Mutating a minibinder against a bacterial M15 family peptidase

The starting design is a helical minibinder of 78 residues, and its target is an M15 family peptidase from bacteria.

Target sequence: MPTRSLSDAVKELADAYSMASLAYMMTYPNAPQPFVTCVYRTTEEQLELYAQGRTKPGKILTQLKSGSKHNTKPSRAIDIAFRLAGGGLTWDKKHFINFAEIIKSMNPAVKWGGDWKKFKDYPHFEI

Starting design: MSFIEEVFRAFREALKEGWDKKEGEFRKIMKKYGVSPRALKHFRRLHEIAKKGERGELSPEEERVYRAYRRMERSVRR

The predicted pose of the binder on its target:
């Protein structure tokens, strides 16, 4: 099963996320707050994710059959969403834009999937 | 030593000695680790919140920030 613990991420990425999360809370105290949805997943789990929307029902969630930065331990990637005050999650693009600016300020080596030219992956941050 | 470890050490010193005395050290640490100068405002704001927390004067929003800071600081000290 994919993990959601920052302890499974490369320390530099986990630290950048933690500092950015705190800064985000101070800057946007009334906005939904970041929530880690995925850190590490196995190559087998990656293959299953890839099959969705191709050989299995559902939406296409990844362009990678294998070799994702989520597939190593420690993981070189995290995915996030934003937690609503009343419960539940949102993937509204504006929150990812605001968070991306902050996390990049904490570590310029962090890359955001929203900056990709061909297939944008707004939840995705990697190092 | 990591960025978080160095910055929280400087942060503890700033709580004792004052922000203005330690701002230069924050800038040096940030430069050492490639952290953007734009991030300085976040450390200054956190210092303001932590000082208010020591006096028991936090708003509910500031309390959430202060608790998160304290959890992180504790995990980093060791």
């Amino acid at each position: 099963m994919p993990t959601r613990s920052l302890s499974d991420a490369v320390k530099e990425l986990a630290d950048a996320y933690s500092m950015a999360s705190l800064a985000y809370m101070m800057t946007y105290p009334n906005a939904p707050q970041p929530f880690v949805t995925c850190v590490y997943r196995t190559t087998e789990e990656q293959l299953e994710l890839y099959a969705q929307g191709r050989t299995k029902p559902g939406k296409i969630l990844t362009q990678l059959k294998s070799g994702s930065k989520h597939n190593t331990k420690p993981s070189r990637a995290i995915d996030i969403a934003f937690r609503l005050a009343g419960g539940g999650l949102t993937w509204d693009k504006k929150h990812f834009i605001n968070f991306a600016e902050i996390i990049k300020s904490m570590n310029p080596a962090v890359k955001w999937g929203g900056d990709w030219k061909k297939f944008k992956d707004y939840p995705h941050f990697e190092i | 030593m990591s960025f978080i470890e160095e910055v929280f050490r400087a942060f503890r010193e700033a709580l004792k000695e004052g922000w203005d005395k330690k701002e230069g050290e924050f800038r040096k640490i940030m430069k050492k680790y490639g952290v953007s100068p734009r991030a300085l405002k976040h450390f200054r704001r956190l210092h303001e919140i932590a000082k208010k927390g020591e006096r028991g004067e936090l708003s509910p929003e500031e309390e959430r920030v202060y608790r998160a800071y304290r959890r992180m600081e504790r995990s980093v000290r060791r």

The binder lies across a helical patch of the target that is rich in methionine. Its first, third and fourth helices surround target Met19, Leu22, Met25 and Met26, while the loop before the third helix and the start of that helix meet target Ser105 and Met106. Binder Arg38 forms a salt bridge with target Glu101. All structures and changes in binding described here are computed, not measured. Each design is made from the best one so far, called the working design, and is compared with it.

The first design mutates Ile4 to Phe, Ala39 to Leu and Leu46 to Glu. Ile4 touches target Asp15 and Met19, Ala39 touches Met106, and Leu46 lies on Leu22 and Met26. Predicted binding worsens sharply, and the binder can no longer be placed reliably. Putting a carboxylate against nonpolar side chains is a plausible cause, but the three mutations cannot be separated.

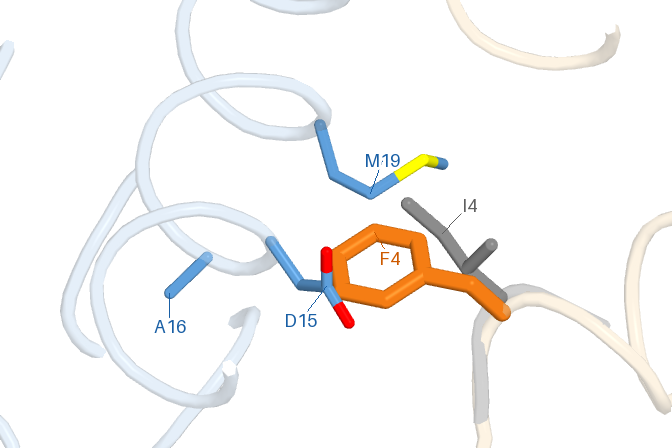
Ile4 to Phe, laid onto the earlier pose near target Asp15, Ala16 and Met19, with the old side chain gray, the new one orange and target residues blue. Each close-up shows one of several predicted models, with close polar atoms joined by dashes; the text follows the consensus of the predictions, so the two can differ.

Next is Arg71 to Lys, at a fourth-helix position with no steady target contact. Predicted affinity is maintained. Lysine keeps the charge and also stays clear of the target, so there is probably little to change. The starting sequence remains the working design.

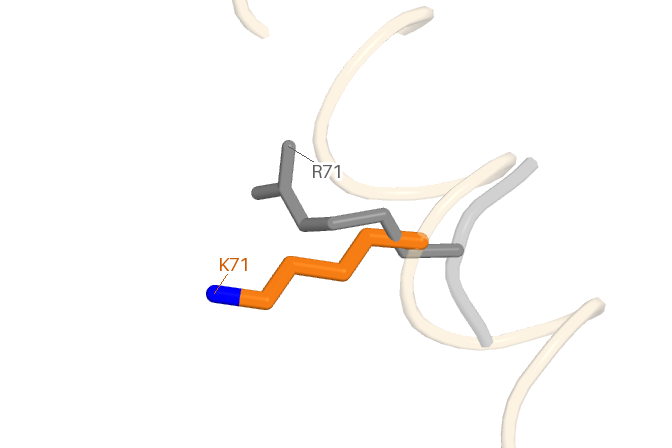
Arg71 to Lys, with no target residue near enough to draw.

Phe43 to Tyr, Arg45 to Tyr and Leu46 to Ala all alter the third helix. Phe43 rests on target Met19, Arg45 on Met26, and Leu46 on Leu22 and Met26. With these mutations, the binder is expected to bind far worse, and no dependable pose emerges. Alanine may leave a cavity, and a hydroxyl at position 43 may lack a partner, though neither is tested alone.

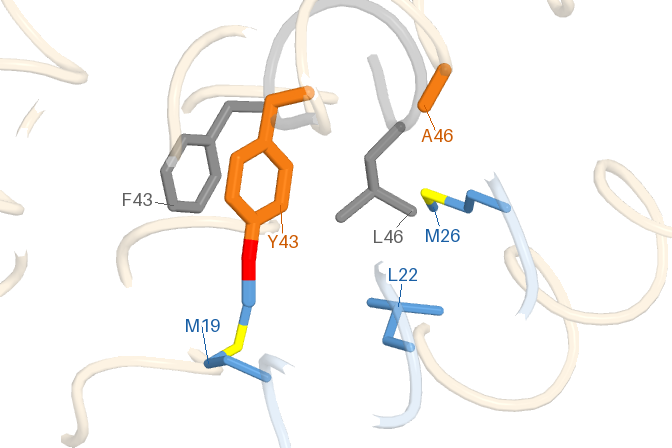
Leu46 to Ala and Phe43 to Tyr, with target Met19, Leu22 and Met26.

Ser36 to Leu changes a loop residue that touches target Ser105 and forms a backbone-to-backbone hydrogen bond with it. The target is predicted to be held more tightly. Leucine keeps that bond, which needs no particular side chain, and reaches target Pro108. Binder Arg38 and Ala39 now touch Ser105 and Phe3 meets Met19, although Leu46 leaves Leu22. Covering the nonpolar proline ring likely helps seat the loop. This becomes the working design.

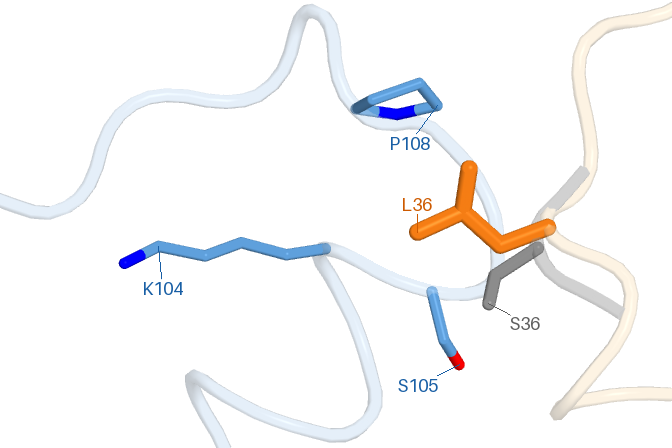
Ser36 to Leu, with target Lys104, Ser105 and Pro108.

Leu36 to Val comes with Phe43 to Tyr and Ile49 to Pro. The old residues touch target Ser105 and Pro108, Met19, and Met26, respectively. The prediction is that the target will be bound far worse than by the working design, with no trustworthy pose. Proline may disrupt the third helix, and valine has less reach than leucine, but their shares are unknown.

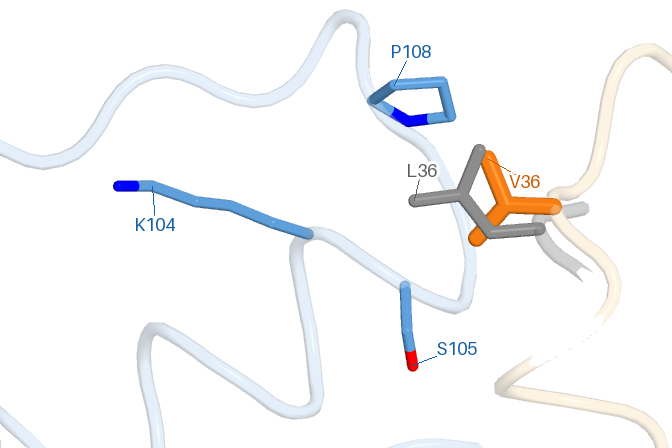
Leu36 to Val, laid onto the earlier pose beside target Lys104, Ser105 and Pro108.

His42 to Tyr replaces a ring that sits against target Ala23 and Met106. Computed binding holds. Tyrosine keeps both contacts and adds target Ile102, suggesting room for a larger ring but little reward for it. His42 stays.

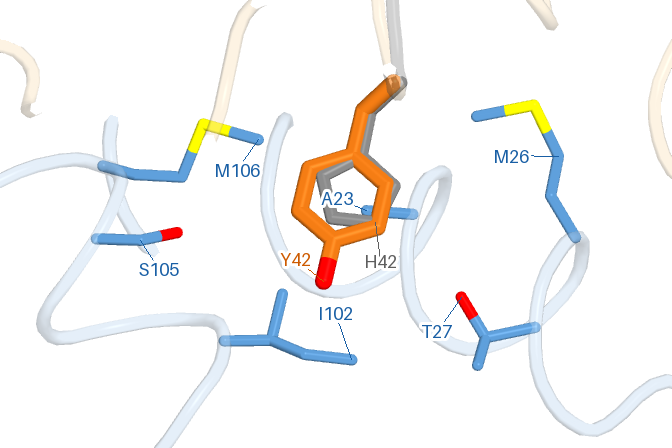
His42 to Tyr, with target Ala23, Met26, Thr27, Ile102, Ser105 and Met106.

Arg38 to Lys changes the residue that pairs with target Glu101 and touches Ser105. Affinity is predicted to stay about level. Lysine preserves both interactions, so either long cationic side chain seems to serve. Arg38 is retained.

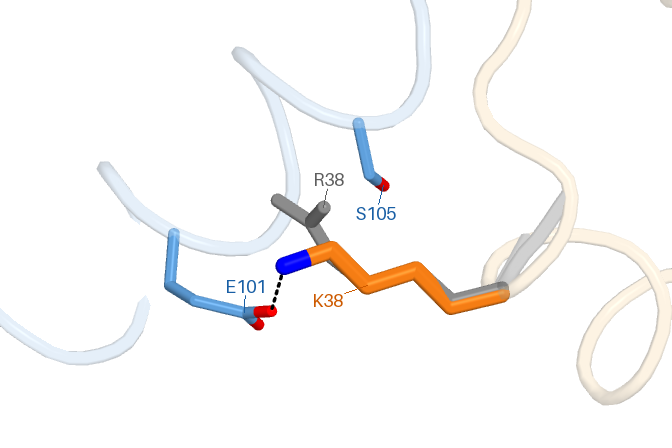
Arg38 to Lys, with target Glu101 and Ser105.

Val7 to Ile enlarges a first-helix residue that only grazes target Met19. The binder is expected to bind equally well. Isoleucine also just brushes Met19, probably too lightly to matter. Elsewhere, binder Arg38 gains a hydrogen bond to the backbone of target Glu101, and Phe43 reaches Met106. The working design is unchanged.

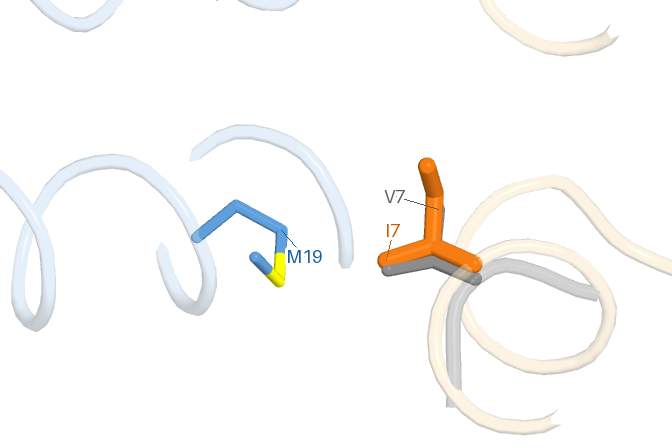
Val7 to Ile, beside target Met19.

Ile4 to Phe is now made alone, at the position touching target Asp15 and Met19. The target is predicted to be held more weakly. Phenylalanine keeps those contacts and adds Ser18, while binder Leu46 regains target Leu22. These gains do not explain the decline, though a rigid ring may fit this site poorly. Ile4 stays.

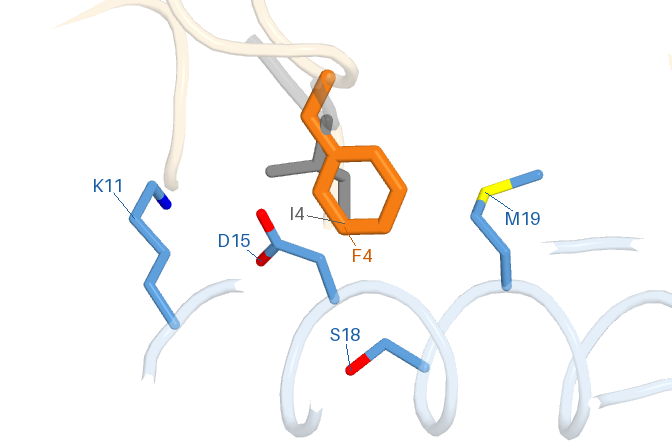
Ile4 to Phe, with target Lys11, Asp15, Ser18 and Met19.

Arg64 to Tyr replaces a fourth-helix residue that hydrogen bonds to the backbone of target Pro29. In the prediction, the target is bound as well as by the working design. Tyrosine lies against target Met25 and Gln33 instead, and binder Glu61 loses its hydrogen bond to target Asn30. New packing may offset the lost bonds, or they may be worth little. The mutation is not kept.

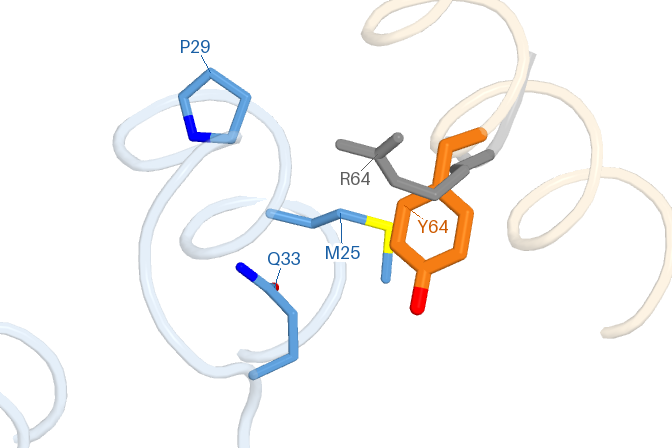
Arg64 to Tyr, with target Met25, Pro29 and Gln33.

Glu61 to Phe changes the residue that touches target Pro29 and hydrogen bonds to Asn30. Predicted binding worsens. The ring contacts target Met25, Met26 and Pro29, and binder Leu46 regains Leu22, but the hydrogen bonds from positions 61 and 64 disappear. The previous design loses both without penalty, so they are an incomplete explanation. This edge may simply suit a flexible polar residue better. Glu61 remains.

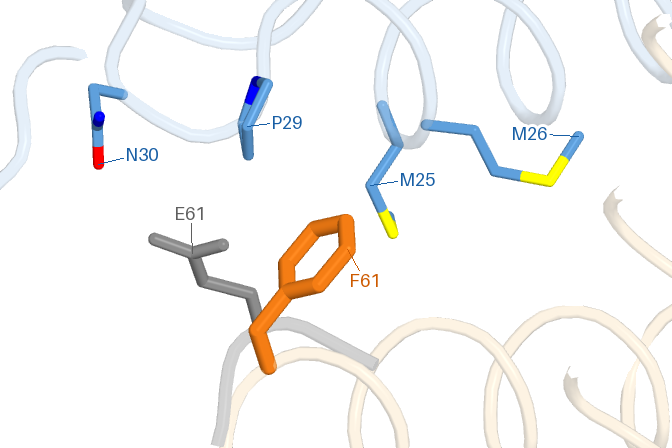
Glu61 to Phe, with target Met25, Met26, Pro29 and Asn30.

Leu46 to Phe enlarges a central residue lying on target Met26. Modelled affinity is maintained. The ring spans target Met19, Leu22, Ala23 and Met26, while binder Phe8 loses Met19. The nonpolar site appears to accept the bulk by redistributing its packing. Leu46 stays.

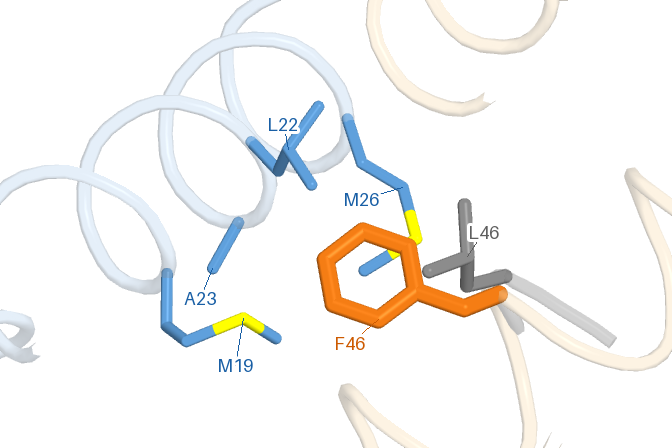
Leu46 to Phe, with target Met19, Leu22, Ala23 and Met26.

Ile4 to Gly, Phe43 to Leu and Leu46 to Phe are combined. Ile4 touches target Asp15 and Met19, Phe43 touches Met19, and Leu46 touches Met26. The binder is expected to bind far worse, and its placement becomes uncertain. Since Phe46 is tolerated alone, suspicion falls on the other two mutations, which both shrink side chains around Met19. Glycine may also loosen the first helix.

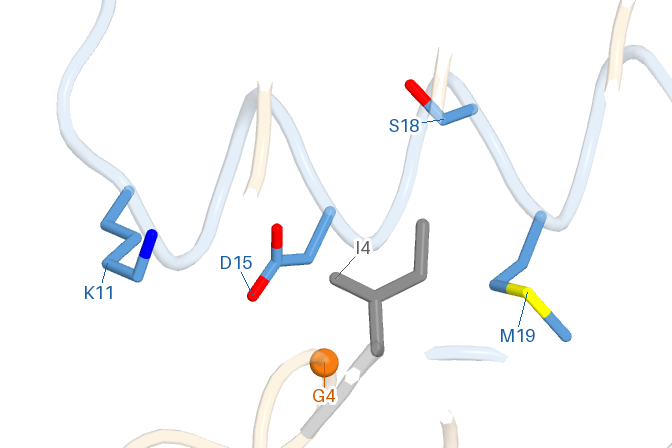
Ile4 to Gly, with target Lys11, Asp15, Ser18 and Met19.

Arg38 to Val accompanies Ala39 to Trp and Ala68 to Val. Arg38 pairs with target Glu101 and touches Ser105, Ala39 sits against Ser105 and Met106, and Ala68 meets Met25. The predicted hold on the target is weaker. Tryptophan adds target Met19, Ala20, Ala23 and a hydrogen bond to Ser105, and Val68 adds Leu22. However, the salt bridge is gone, binder Leu36 leaves Pro108, His42 leaves Met106, and Glu61 loses its bond to Asn30. Lost charge pairing and crowding by the indole could both contribute. None of the three is kept.

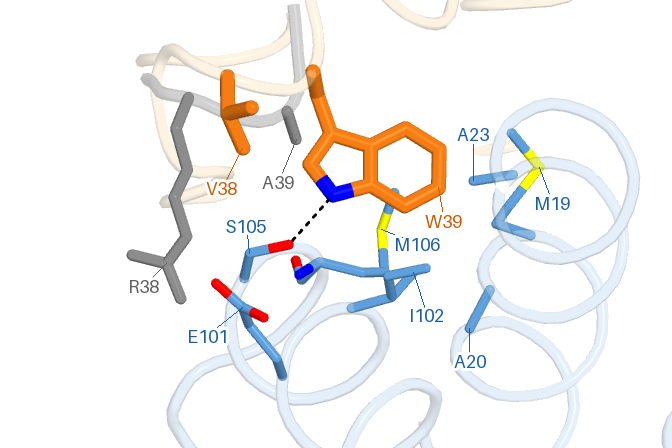
Ala39 to Trp and Arg38 to Val, with target Met19, Ala20, Ala23, Glu101, Ile102, Ser105 and Met106.

Ile4 to Leu is made with Val7 to Ile and Lys31 to Arg. Ile4 touches target Asp15 and Met19, Val7 skims Met19, and Lys31, in the second helix, has no steady contact. The target is predicted to be bound better than by the working design. Leu4 keeps its contacts, adds Ser18 and hydrogen bonds through its backbone to Asp15, while binder Phe43 reaches target Met106. Ile7 still skims Met19, and Arg31 stays clear. Leucine may seat the first helix better than isoleucine or phenylalanine, but it is not tested alone. All three mutations enter the working design.

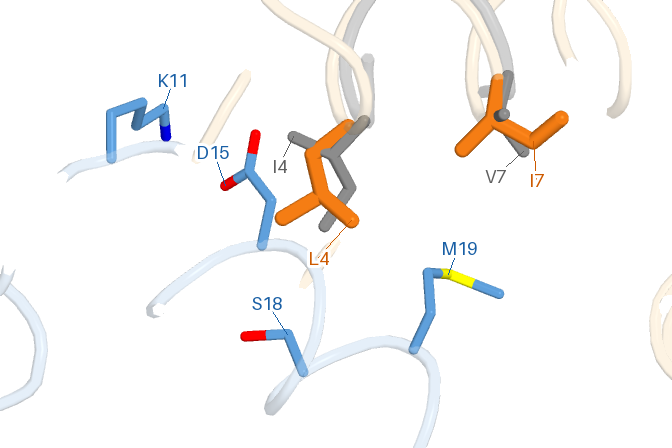
Ile4 to Leu and Val7 to Ile, with target Lys11, Asp15, Ser18 and Met19.

Ile49 to Met changes a third-helix residue resting on target Met26. Predicted binding holds. Methionine keeps the contact, so another nonpolar shape seems acceptable. Nearby packing shifts, with binder Phe11, His42 and Leu46 gaining contacts while Leu4 leaves target Met19 and Arg45 leaves Met26. Ile49 is retained.

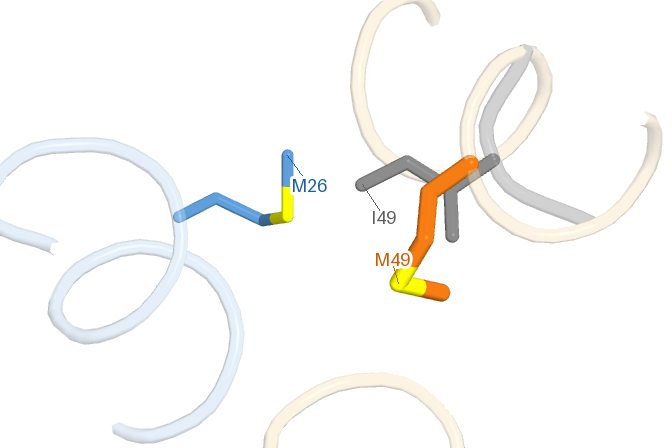
Ile49 to Met, beside target Met26.

Arg64 to Met replaces a residue that now only brushes target Met25, Pro29 and Gln33. Computed affinity is about the same. Methionine settles against Met25, and the similar results with arginine and tyrosine suggest a permissive position. Arg64 stays.

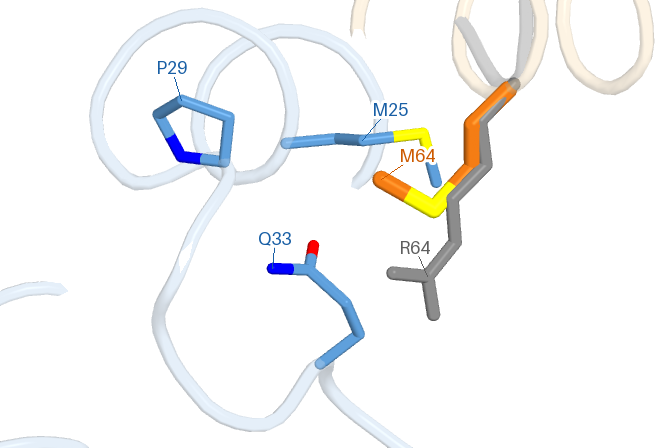
Arg64 to Met, with target Met25, Pro29 and Gln33.

The best design overall carries Ile4 to Leu, Val7 to Ile, Lys31 to Arg and Ser36 to Leu. It is predicted to bind far better than the starting design, and its interface is modelled with confidence.

Final design: MSFLEEIFRAFREALKEGWDKKEGEFRKIMRKYGVLPRALKHFRRLHEIAKKGERGELSPEEERVYRAYRRMERSVRR

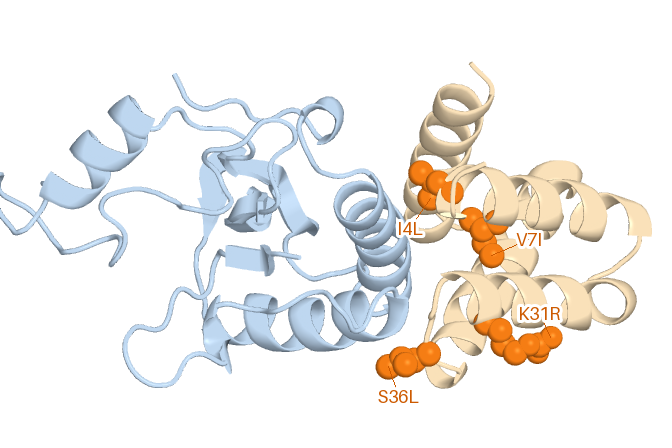
The final complex, with the target pale blue, the binder pale orange and side chains that differ from the start as orange spheres.

For this target, the predictions favor nonpolar cover over the methionines. Binder Phe3, Leu4, Phe8 and Phe43 surround target Met19, while Arg45, Leu46, Ile49 and Val65 meet Met26. Binder Val35, Ala39, His42 and Phe43 cover target Met106. The clearest single gain is leucine at binder position 36, which reaches target Pro108 while keeping the backbone bond to Ser105. Position 4 fares best with an aliphatic side chain, and position 38 takes either arginine or lysine opposite target Glu101. Positions 42, 46, 49 and 64 accept some variation without predicted benefit.

The predictions argue against phenylalanine at positions 4 and 61, even though it touches more of the target. With less certainty, because these mutations come only in combinations, they discourage glycine at 4, bulk at 39, replacing Phe43, a small or charged residue at 46, proline at 49 and removing the charge at 38.